Q: A tyrosine sits just one step from the start of the target chain. What protein is this, and what are the starting sequences?

A: It is a CDC48 N-terminal subdomain domain-containing protein from Thermoprotei, possibly just one domain of it. The binder is a nanobody.

Q: Take these as given, then.

Target: MYVVSEKAAEEGKKRDIKALVAVIPPATQLRKREGPKVKERRIRVRLKPDIKEGELHISPSLAQELSIKEVAELSVPGKKKMRFKAVLDDKVPVNEVWVSEEVMKERGVADNTLATVRGA

Starting nanobody: EVQLVESGGGLVQPGGSLRLSCAASGGTFSLREAGWFRQAPGKEREFVAAINSYFDETAYADSVKGRFTISADNSKNTAYLQMNSLKPEDTAVYYCAKLLFGEVSDWGQGTLVTVSS

Backbone model:
């Protein structure tokens, strides 16, 4: 299930997108997408400089409401879904999730962007 | 700015083993999600292996499953590729890559592995 792509990252003024890699097997593309039992919520994404890449901080109450235990998926309009390790954090307002500023700016996600969060 | 430095390449006989290392310098990001790719002469770069230590997940190209093992030492911010039972068709320049959400964010310079009698 871990999908990897060879898309080159954007750095300063250099970008190289020529290298392509074989995509994860399409058994993958044959998504036996599970039914729509996963709860989701529209929330504001806040960018914080002290959040580790790969982590998404979420209030315990929202995590409980959405049945998020270990993994959260974030869907930002126009971007590929992003999978994070969920971290329960009492400082996070219930209508927000907090993520790494550096990583999200690289991905073109602005602070306070409206997105959808769900458990995975 | 991130720099990825591969080491451990070289000449090895068929059936032999080699361990590649990839260290991140510059200190500002993690190799908890990292991958290895390779490019043989005249061919396109192809995926070899990837690891995501946040979720204890790995992925391998079919051509290397059972022979190659990717791992990471997060305390040293280093990723490794253990290559066993090497074949001449494994000859290539091997590239380390830092991954973010399954996509390459940074490339190393490459290290040559030659499998030949």
């Amino acid at each position: 299930m871990y999908v990897v792509s060879e898309k080159a990252a954007e750095e300063g003024k250099k970008r190289d997108i020529k290298a392509l890699v074989a995509v994860i097997p399409p058994a993958t593309q044959l998504r036996k997408r599970e039914g729509p039992k996963v709860k989701e919520r529209r929330i504001r994404v806040r960018l914080k400089p002290d959040i580790k890449e790969g982590e998404l901080h979420i209030s315990p109450s929202l995590a409980q409401e959405l049945s998020i235990k270990e993994v959260a998926e974030l869907s930002v309009p126009g971007k590929k879904k992003m999978r994070f390790k969920a971290v329960l954090d009492d400082k996070v307002p219930v209508n927000e999730v907090w993520v790494s500023e550096e990583v999200m700016k690289e991905r073109g996600v602005a602070d306070n962007t409206l997105a959808t969060v769900r458990g995975a | 700015e991130v720099q990825l430095v591969e080491s451990g390449g070289g000449l090895v006989q068929p059936g032999g083993s080699l361990r590649l290392s990839c260290a991140a310098s510059g200190g500002t990001f993690s190799l908890r999600e990292a991958g290895w790719f390779r490019q043989a002469p005249g061919k396109e770069r192809e995926f070899v292996a990837a690891i995501n230590s946040y979720f204890d997940e790995t992925a391998y190209a079919d051509s290397v499953k059972g022979r190659f093992t990717i791992s990471a030492d997060n305390s040293k911010n280093t990723a490794y590729l253990q290559m066993n039972s090497l074949k001449p068709e494994d000859t290539a320049v091997y590239y380390c890559a830092k991954l973010l959400f399954g996509e390459v964010s940074d490339w190393g310079q490459g290290t040559l592995v030659t499998v030949s009698s």

How should I read what follows?

A: All structures and binding effects are computed estimates, untested by experiment. Numbering runs sequentially along each chain, without an antibody scheme. Substitutions are always in the binder, and each variant is compared with the parent, the best design so far.

Q: Do Phe55Tyr in CDR2 and Phe101His in CDR3 together weaken binding?

A: Yes, they are predicted to. Both make an aromatic side chain more polar, but neither parent nor variant has a reliable pose, so contacts cannot explain the loss.

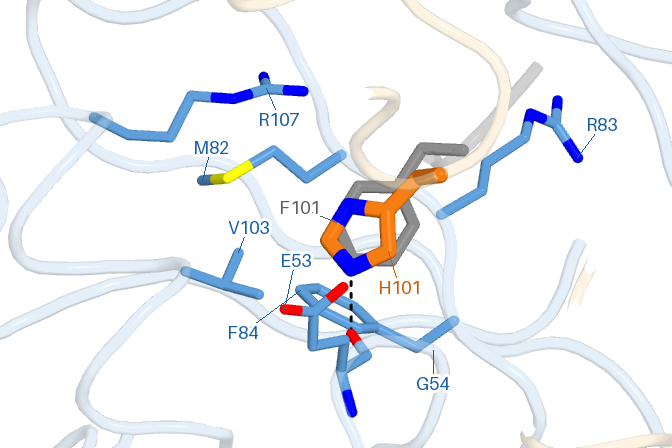
Phe101His near target Met82, Phe84, Val103 and Arg107, with the old side chain gray, the new one orange and target residues blue. Here and below, any dashes link polar atoms that lie close in one sampled model; the description keeps to bonds found in a majority of the models.

Q: Suppose someone swapped in Lys98Arg and Leu100Val in CDR3. Would that be an upgrade?

A: No, predicted binding is more of a wash. One keeps a positive charge and the other shortens a hydrophobic side chain. The pose remains uncertain.

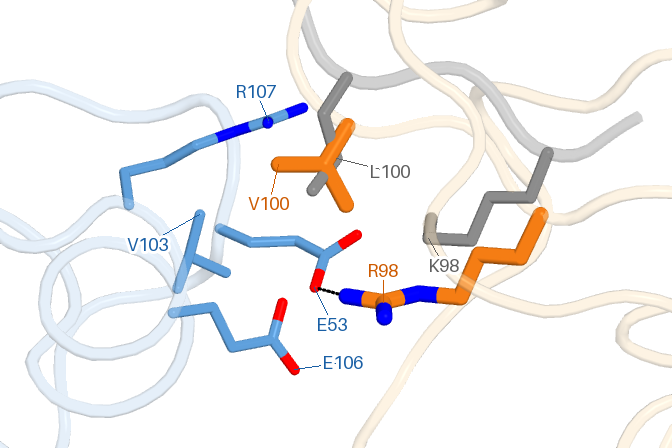
Lys98Arg and Leu100Val with target Glu53, Val103, Glu106 and Arg107.

Q: Suppose Ser30Tyr in CDR1 and Asp106Asn in CDR3 were introduced. What would happen to binding?

A: Probably little change, by the prediction. Adding a ring and removing a negative charge leaves the binder without a settled placement.

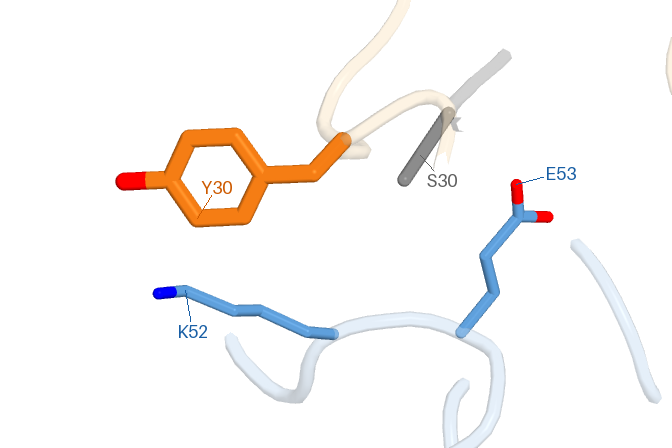
Ser30Tyr with target Lys52 and Glu53.

Q: Do Phe55Leu and Glu103Asn weaken binding?

A: Yes, in the model they do. CDR2 loses a ring and CDR3 a charge, but there is no dependable interface to show which matters.

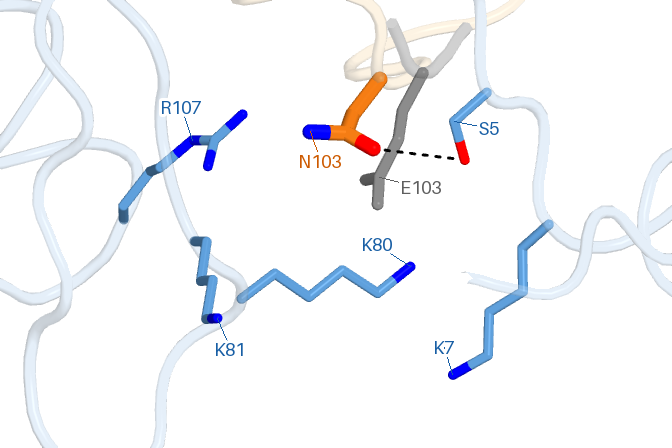
Glu103Asn with target Ser5, Lys7, Lys80 and Arg107.

Q: Would swapping in Thr58Val in CDR2 with Glu103Gln be an upgrade?

A: No, a predicted downgrade, again with no firm pose. Both variants that neutralize binder Glu103 fare worse, hinting that its charge is useful, though each carries a second substitution.

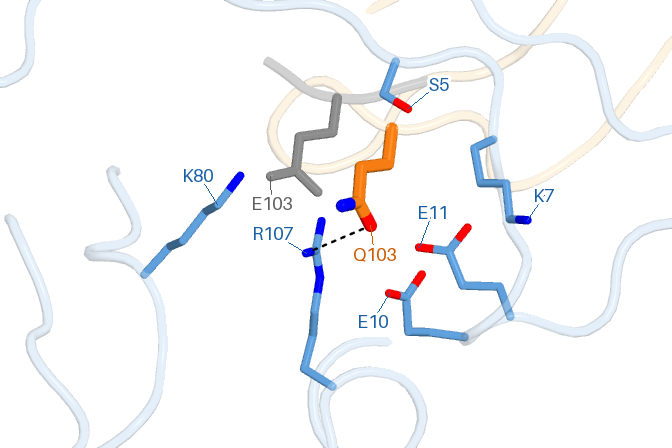
Glu103Gln with target Ser5, Lys7, Lys80 and Arg107.

Q: What would happen if Ser30Asn and Asp106Glu were introduced?

A: Binding is expected to stay about level. Position 30 stays polar, position 106 stays acidic, and the docking stays unresolved.

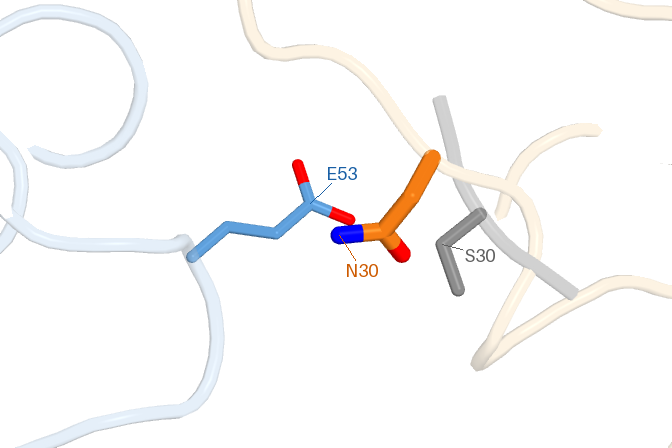
Ser30Asn with target Glu53.

Q: Does Phe101Leu on its own weaken binding?

A: Yes, that is the prediction. Leucine is still hydrophobic, so the ring's size or flatness may matter, although no trustworthy contacts are available to confirm it.

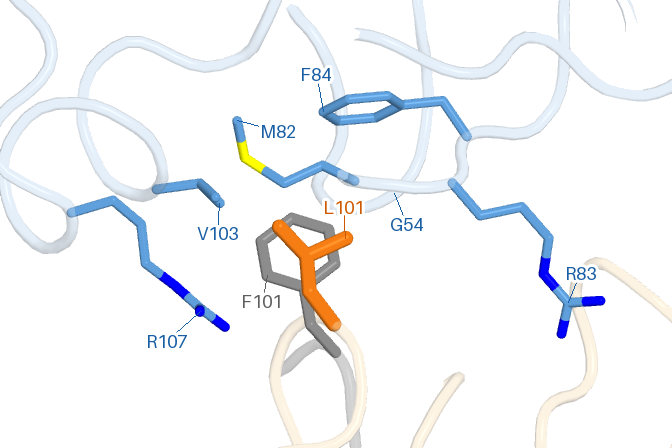
Phe101Leu with target Met82, Phe84, Val103 and Arg107.

Q: Suppose someone swapped in Gly102Tyr and Ser105Thr in CDR3. An upgrade?

A: No, a computed downgrade. Both add bulk, and losing glycine restricts the backbone, but without a credible pose the cause is open. The starting design remains the parent.

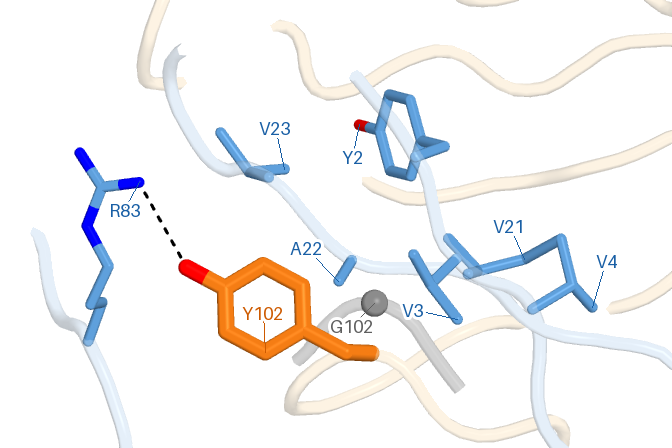
Gly102Tyr with target Tyr2, Val3, Val4 and Arg83.

Q: Suppose Phe29Leu in CDR1 and Leu99Met in CDR3 were introduced. What then?

A: Predicted binding improves greatly, and a defined pose emerges where there was none. Leu29 rests against Glu102 on a target helix, while Met99 only grazes target Tyr2, Val4, Ala8 and Glu53. The smaller leucine or the more flexible methionine may help the loops settle, but their contributions cannot be separated. This variant becomes the parent.

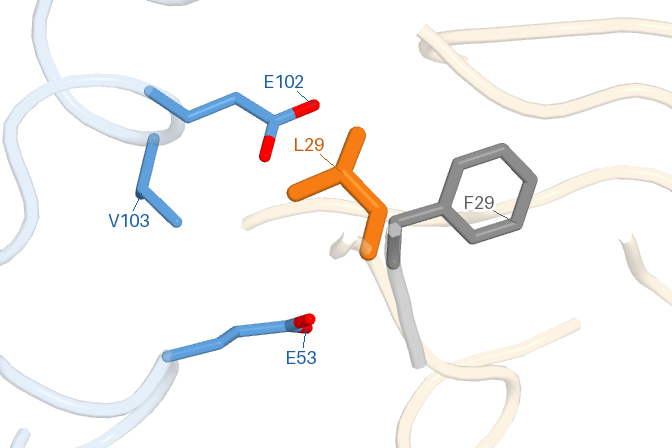
Phe29Leu with target Glu53, Glu102 and Val103, the old binder overlaid on the new pose.

Q: Do Ala50Pro in CDR2 and Leu100Pro in CDR3 weaken binding?

A: Yes, severely in the model. In the parent, Ala50 lies against target Tyr2, and Leu100 against target Glu53, Val103, Glu106 and Arg107. Pro50 makes no steady contact, and Pro100 merely brushes Val103 and Arg107.

The pose shifts, and binder Glu33 and Glu57 lose their packing on Tyr2, with Glu33 also losing its hydrogen bond there. Proline constrains the backbone and lacks an amide hydrogen, so either substitution could distort the binding surface.

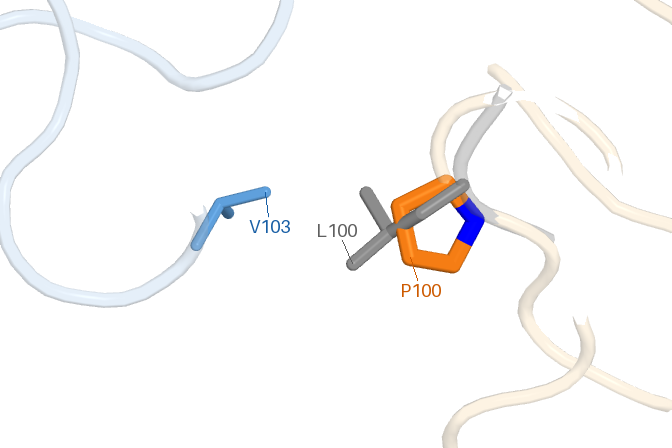
Leu100Pro with target Val103, the old binder overlaid on the new pose.

Q: Would swapping in Ile51Ala and Thr58Leu in CDR2 be an upgrade?

A: No, a large predicted downgrade, and the pose becomes unreliable. Both original residues only skim target Tyr2, so direct contacts explain little. They may instead support the shape of CDR2.

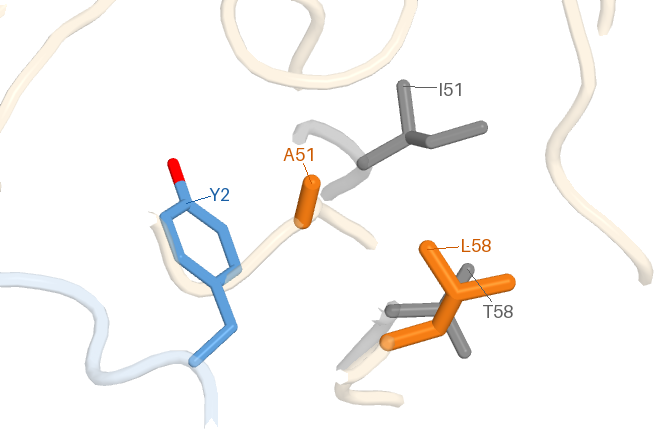
Ile51Ala and Thr58Leu with target Tyr2, the variant overlaid on the parent's pose.

Q: Suppose Ser105Ala were introduced. What would happen to binding?

A: The model expects it to improve. Ser105 hardly reaches target Glu106, whereas Ala105 packs against it. A methyl group plausibly suits the carbon stretch of that glutamate better than a hydroxyl does. The gain comes despite a lost hydrogen bond from binder Ser30 to target Glu53, and Ala105 is carried forward.

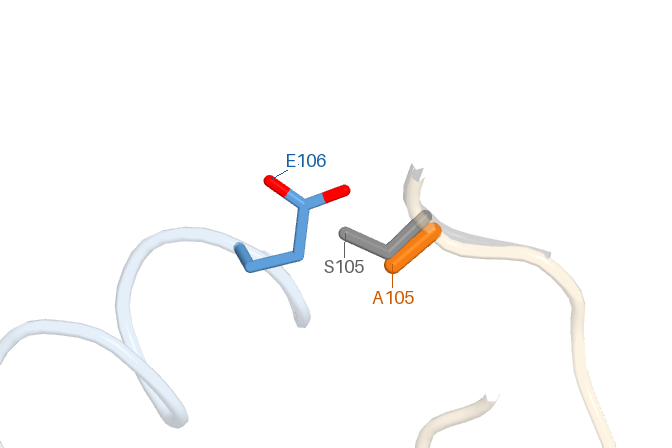
Ser105Ala with target Glu106.

Q: Do Leu29Ile and Ala105Gly weaken binding?

A: Yes, the predicted loss is large. Leu29 packs against target Glu102 and Val103 in this parent, but Ile29 only grazes Glu53. Gly105 has no methyl group and keeps just a faint touch on target Glu106.

Backbone hydrogen bonds also vanish from binder Thr28, Ser30 and Tyr54 to target Glu102, Glu53 and Lys85, respectively. Isoleucine branches closer to the backbone and may unsettle CDR1, though the glycine could share the blame.

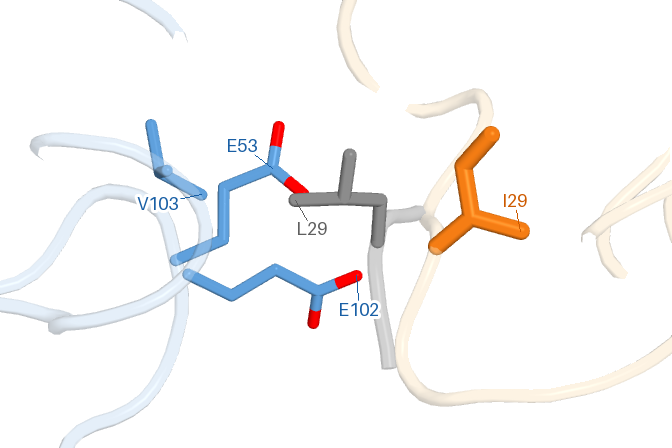
Leu29Ile with target Glu53, Glu102 and Val103.

Q: Suppose someone swapped in Phe101Leu together with Gly102Ile. Would that be an upgrade?

A: No, a steep downgrade in the prediction, with no convincing pose left. The parent's Phe101 nestles among target Met82, Phe84, Val103 and the long side chain of Arg107. Binder Gly102 hydrogen-bonds through its backbone to target Ser5, including a backbone-to-backbone bond.

Leucine may fill that largely hydrophobic patch less well, consistent with its earlier loss alone. Isoleucine may obstruct the close approach to Ser5, as the earlier tyrosine might, but neither replacement of Gly102 is tested alone.

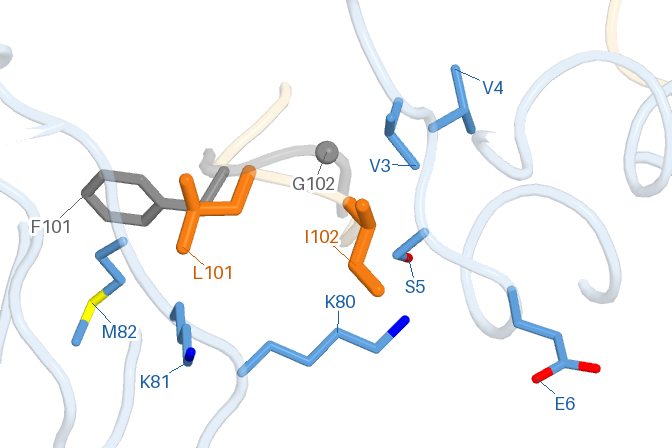
Phe101Leu and Gly102Ile with target Val4, Ser5 and Met82, the variant overlaid on the parent's pose.

Q: What would happen if Phe55Tyr were introduced by itself?

A: Modelled binding would weaken sharply. Phe55 lies across target Val71, Arg83, Phe84 and Lys85, all on strands. Tyr55 gives that up and hydrogen-bonds to target Glu55 in a shifted pose.

New packing appears, with binder Leu29 on target Glu106, Tyr54 on Lys52 and Phe101 on Val71, but binder Thr28 and Leu29 lose their hold on target Glu102. The added hydroxyl seems poorly accommodated at the original patch, and the new contacts do not compensate.

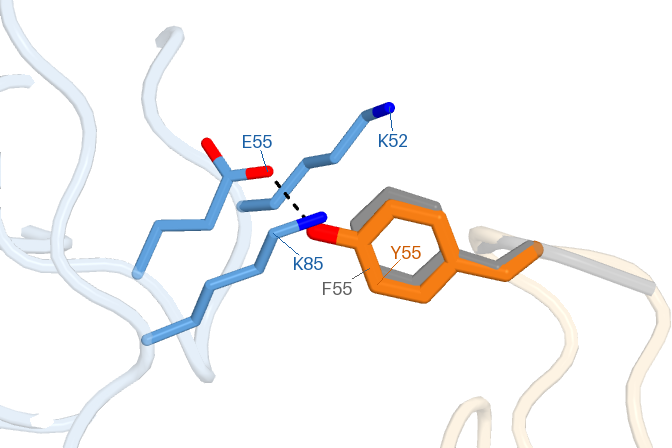
Phe55Tyr with target Lys52, Glu55 and Lys85, the old binder overlaid on the new pose.

Q: Do Arg32Lys in CDR1 and Tyr54Phe in CDR2 weaken binding?

A: No, they are predicted to strengthen it. Neither residue at position 32 makes steady target contact. Phe54 gives up tyrosine's hydrogen bond to the backbone of target Glu53, but keeps the packing on Glu53 and Gly54 and its own backbone bond to target Lys85.

Around target Glu53, binder Ser30 regains its hydrogen bond, Leu100 loses its packing, and binder Glu33 no longer brings a like charge close. Relief of that repulsion may help, though neither substitution can take sole credit. Both are kept.

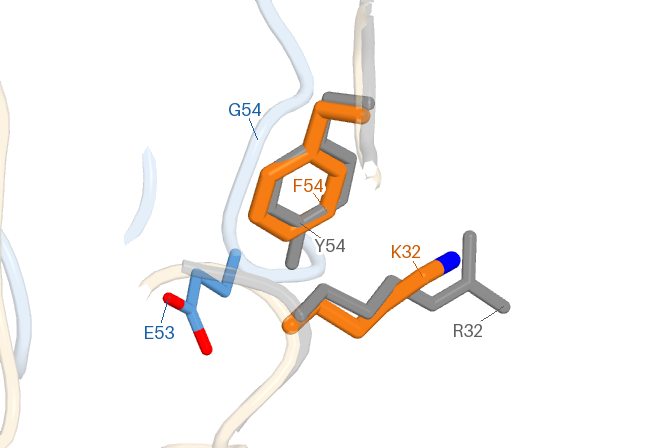
Tyr54Phe and Arg32Lys with target Glu53 and Gly54.

Q: Which design comes out best overall?

A: That one, carrying Phe29Leu, Arg32Lys, Tyr54Phe, Leu99Met and Ser105Ala. It has a confidently modelled interface and far better predicted binding than the start.

Final nanobody: EVQLVESGGGLVQPGGSLRLSCAASGGTLSLKEAGWFRQAPGKEREFVAAINSFFDETAYADSVKGRFTISADNSKNTAYLQMNSLKPEDTAVYYCAKMLFGEVADWGQGTLVTVSS

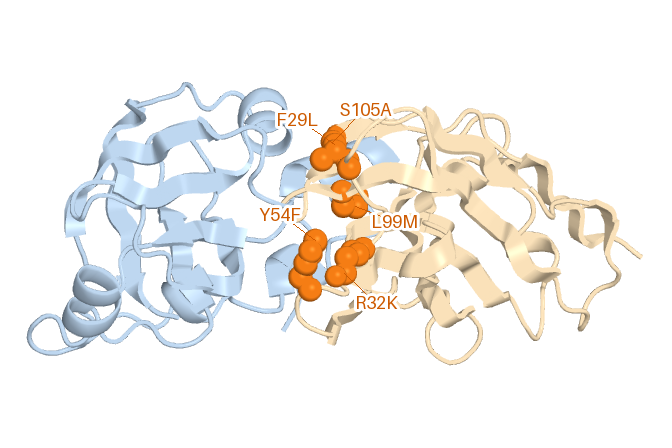
The final complex, with the target pale blue, the binder pale orange and side chains that differ from the start as orange spheres.

Q: So what does this target want from a binder?

A: The predictions favor phenylalanine at binder positions 55 and 101, covering the strand surface around target Phe84. Against the target helix spanning Glu102 to Arg107, they favor leucines at 29 and 100 and a small alanine at 105. Glycine at 102 lets the binder's backbone meet target Ser5, and Phe54 covers target Glu53 and Gly54.

Target Tyr2 is surrounded by binder Glu33, Ala50, Asn52 and Glu57. Salt bridges join binder Glu57 to target Arg83, Lys98 to target Glu53, and Glu103 to target Arg107. Framework residues, including Phe37, Arg45, Phe47 and Trp107, add contacts along the target's N-terminal stretch.

The predictions argue most directly against tyrosine at 55 and leucine at 101. Evidence from paired substitutions also discourages proline at 50 or 100, bulk at 102, neutralizing 103, isoleucine at 29 with glycine at 105, and changing Ile51 and Thr58 together.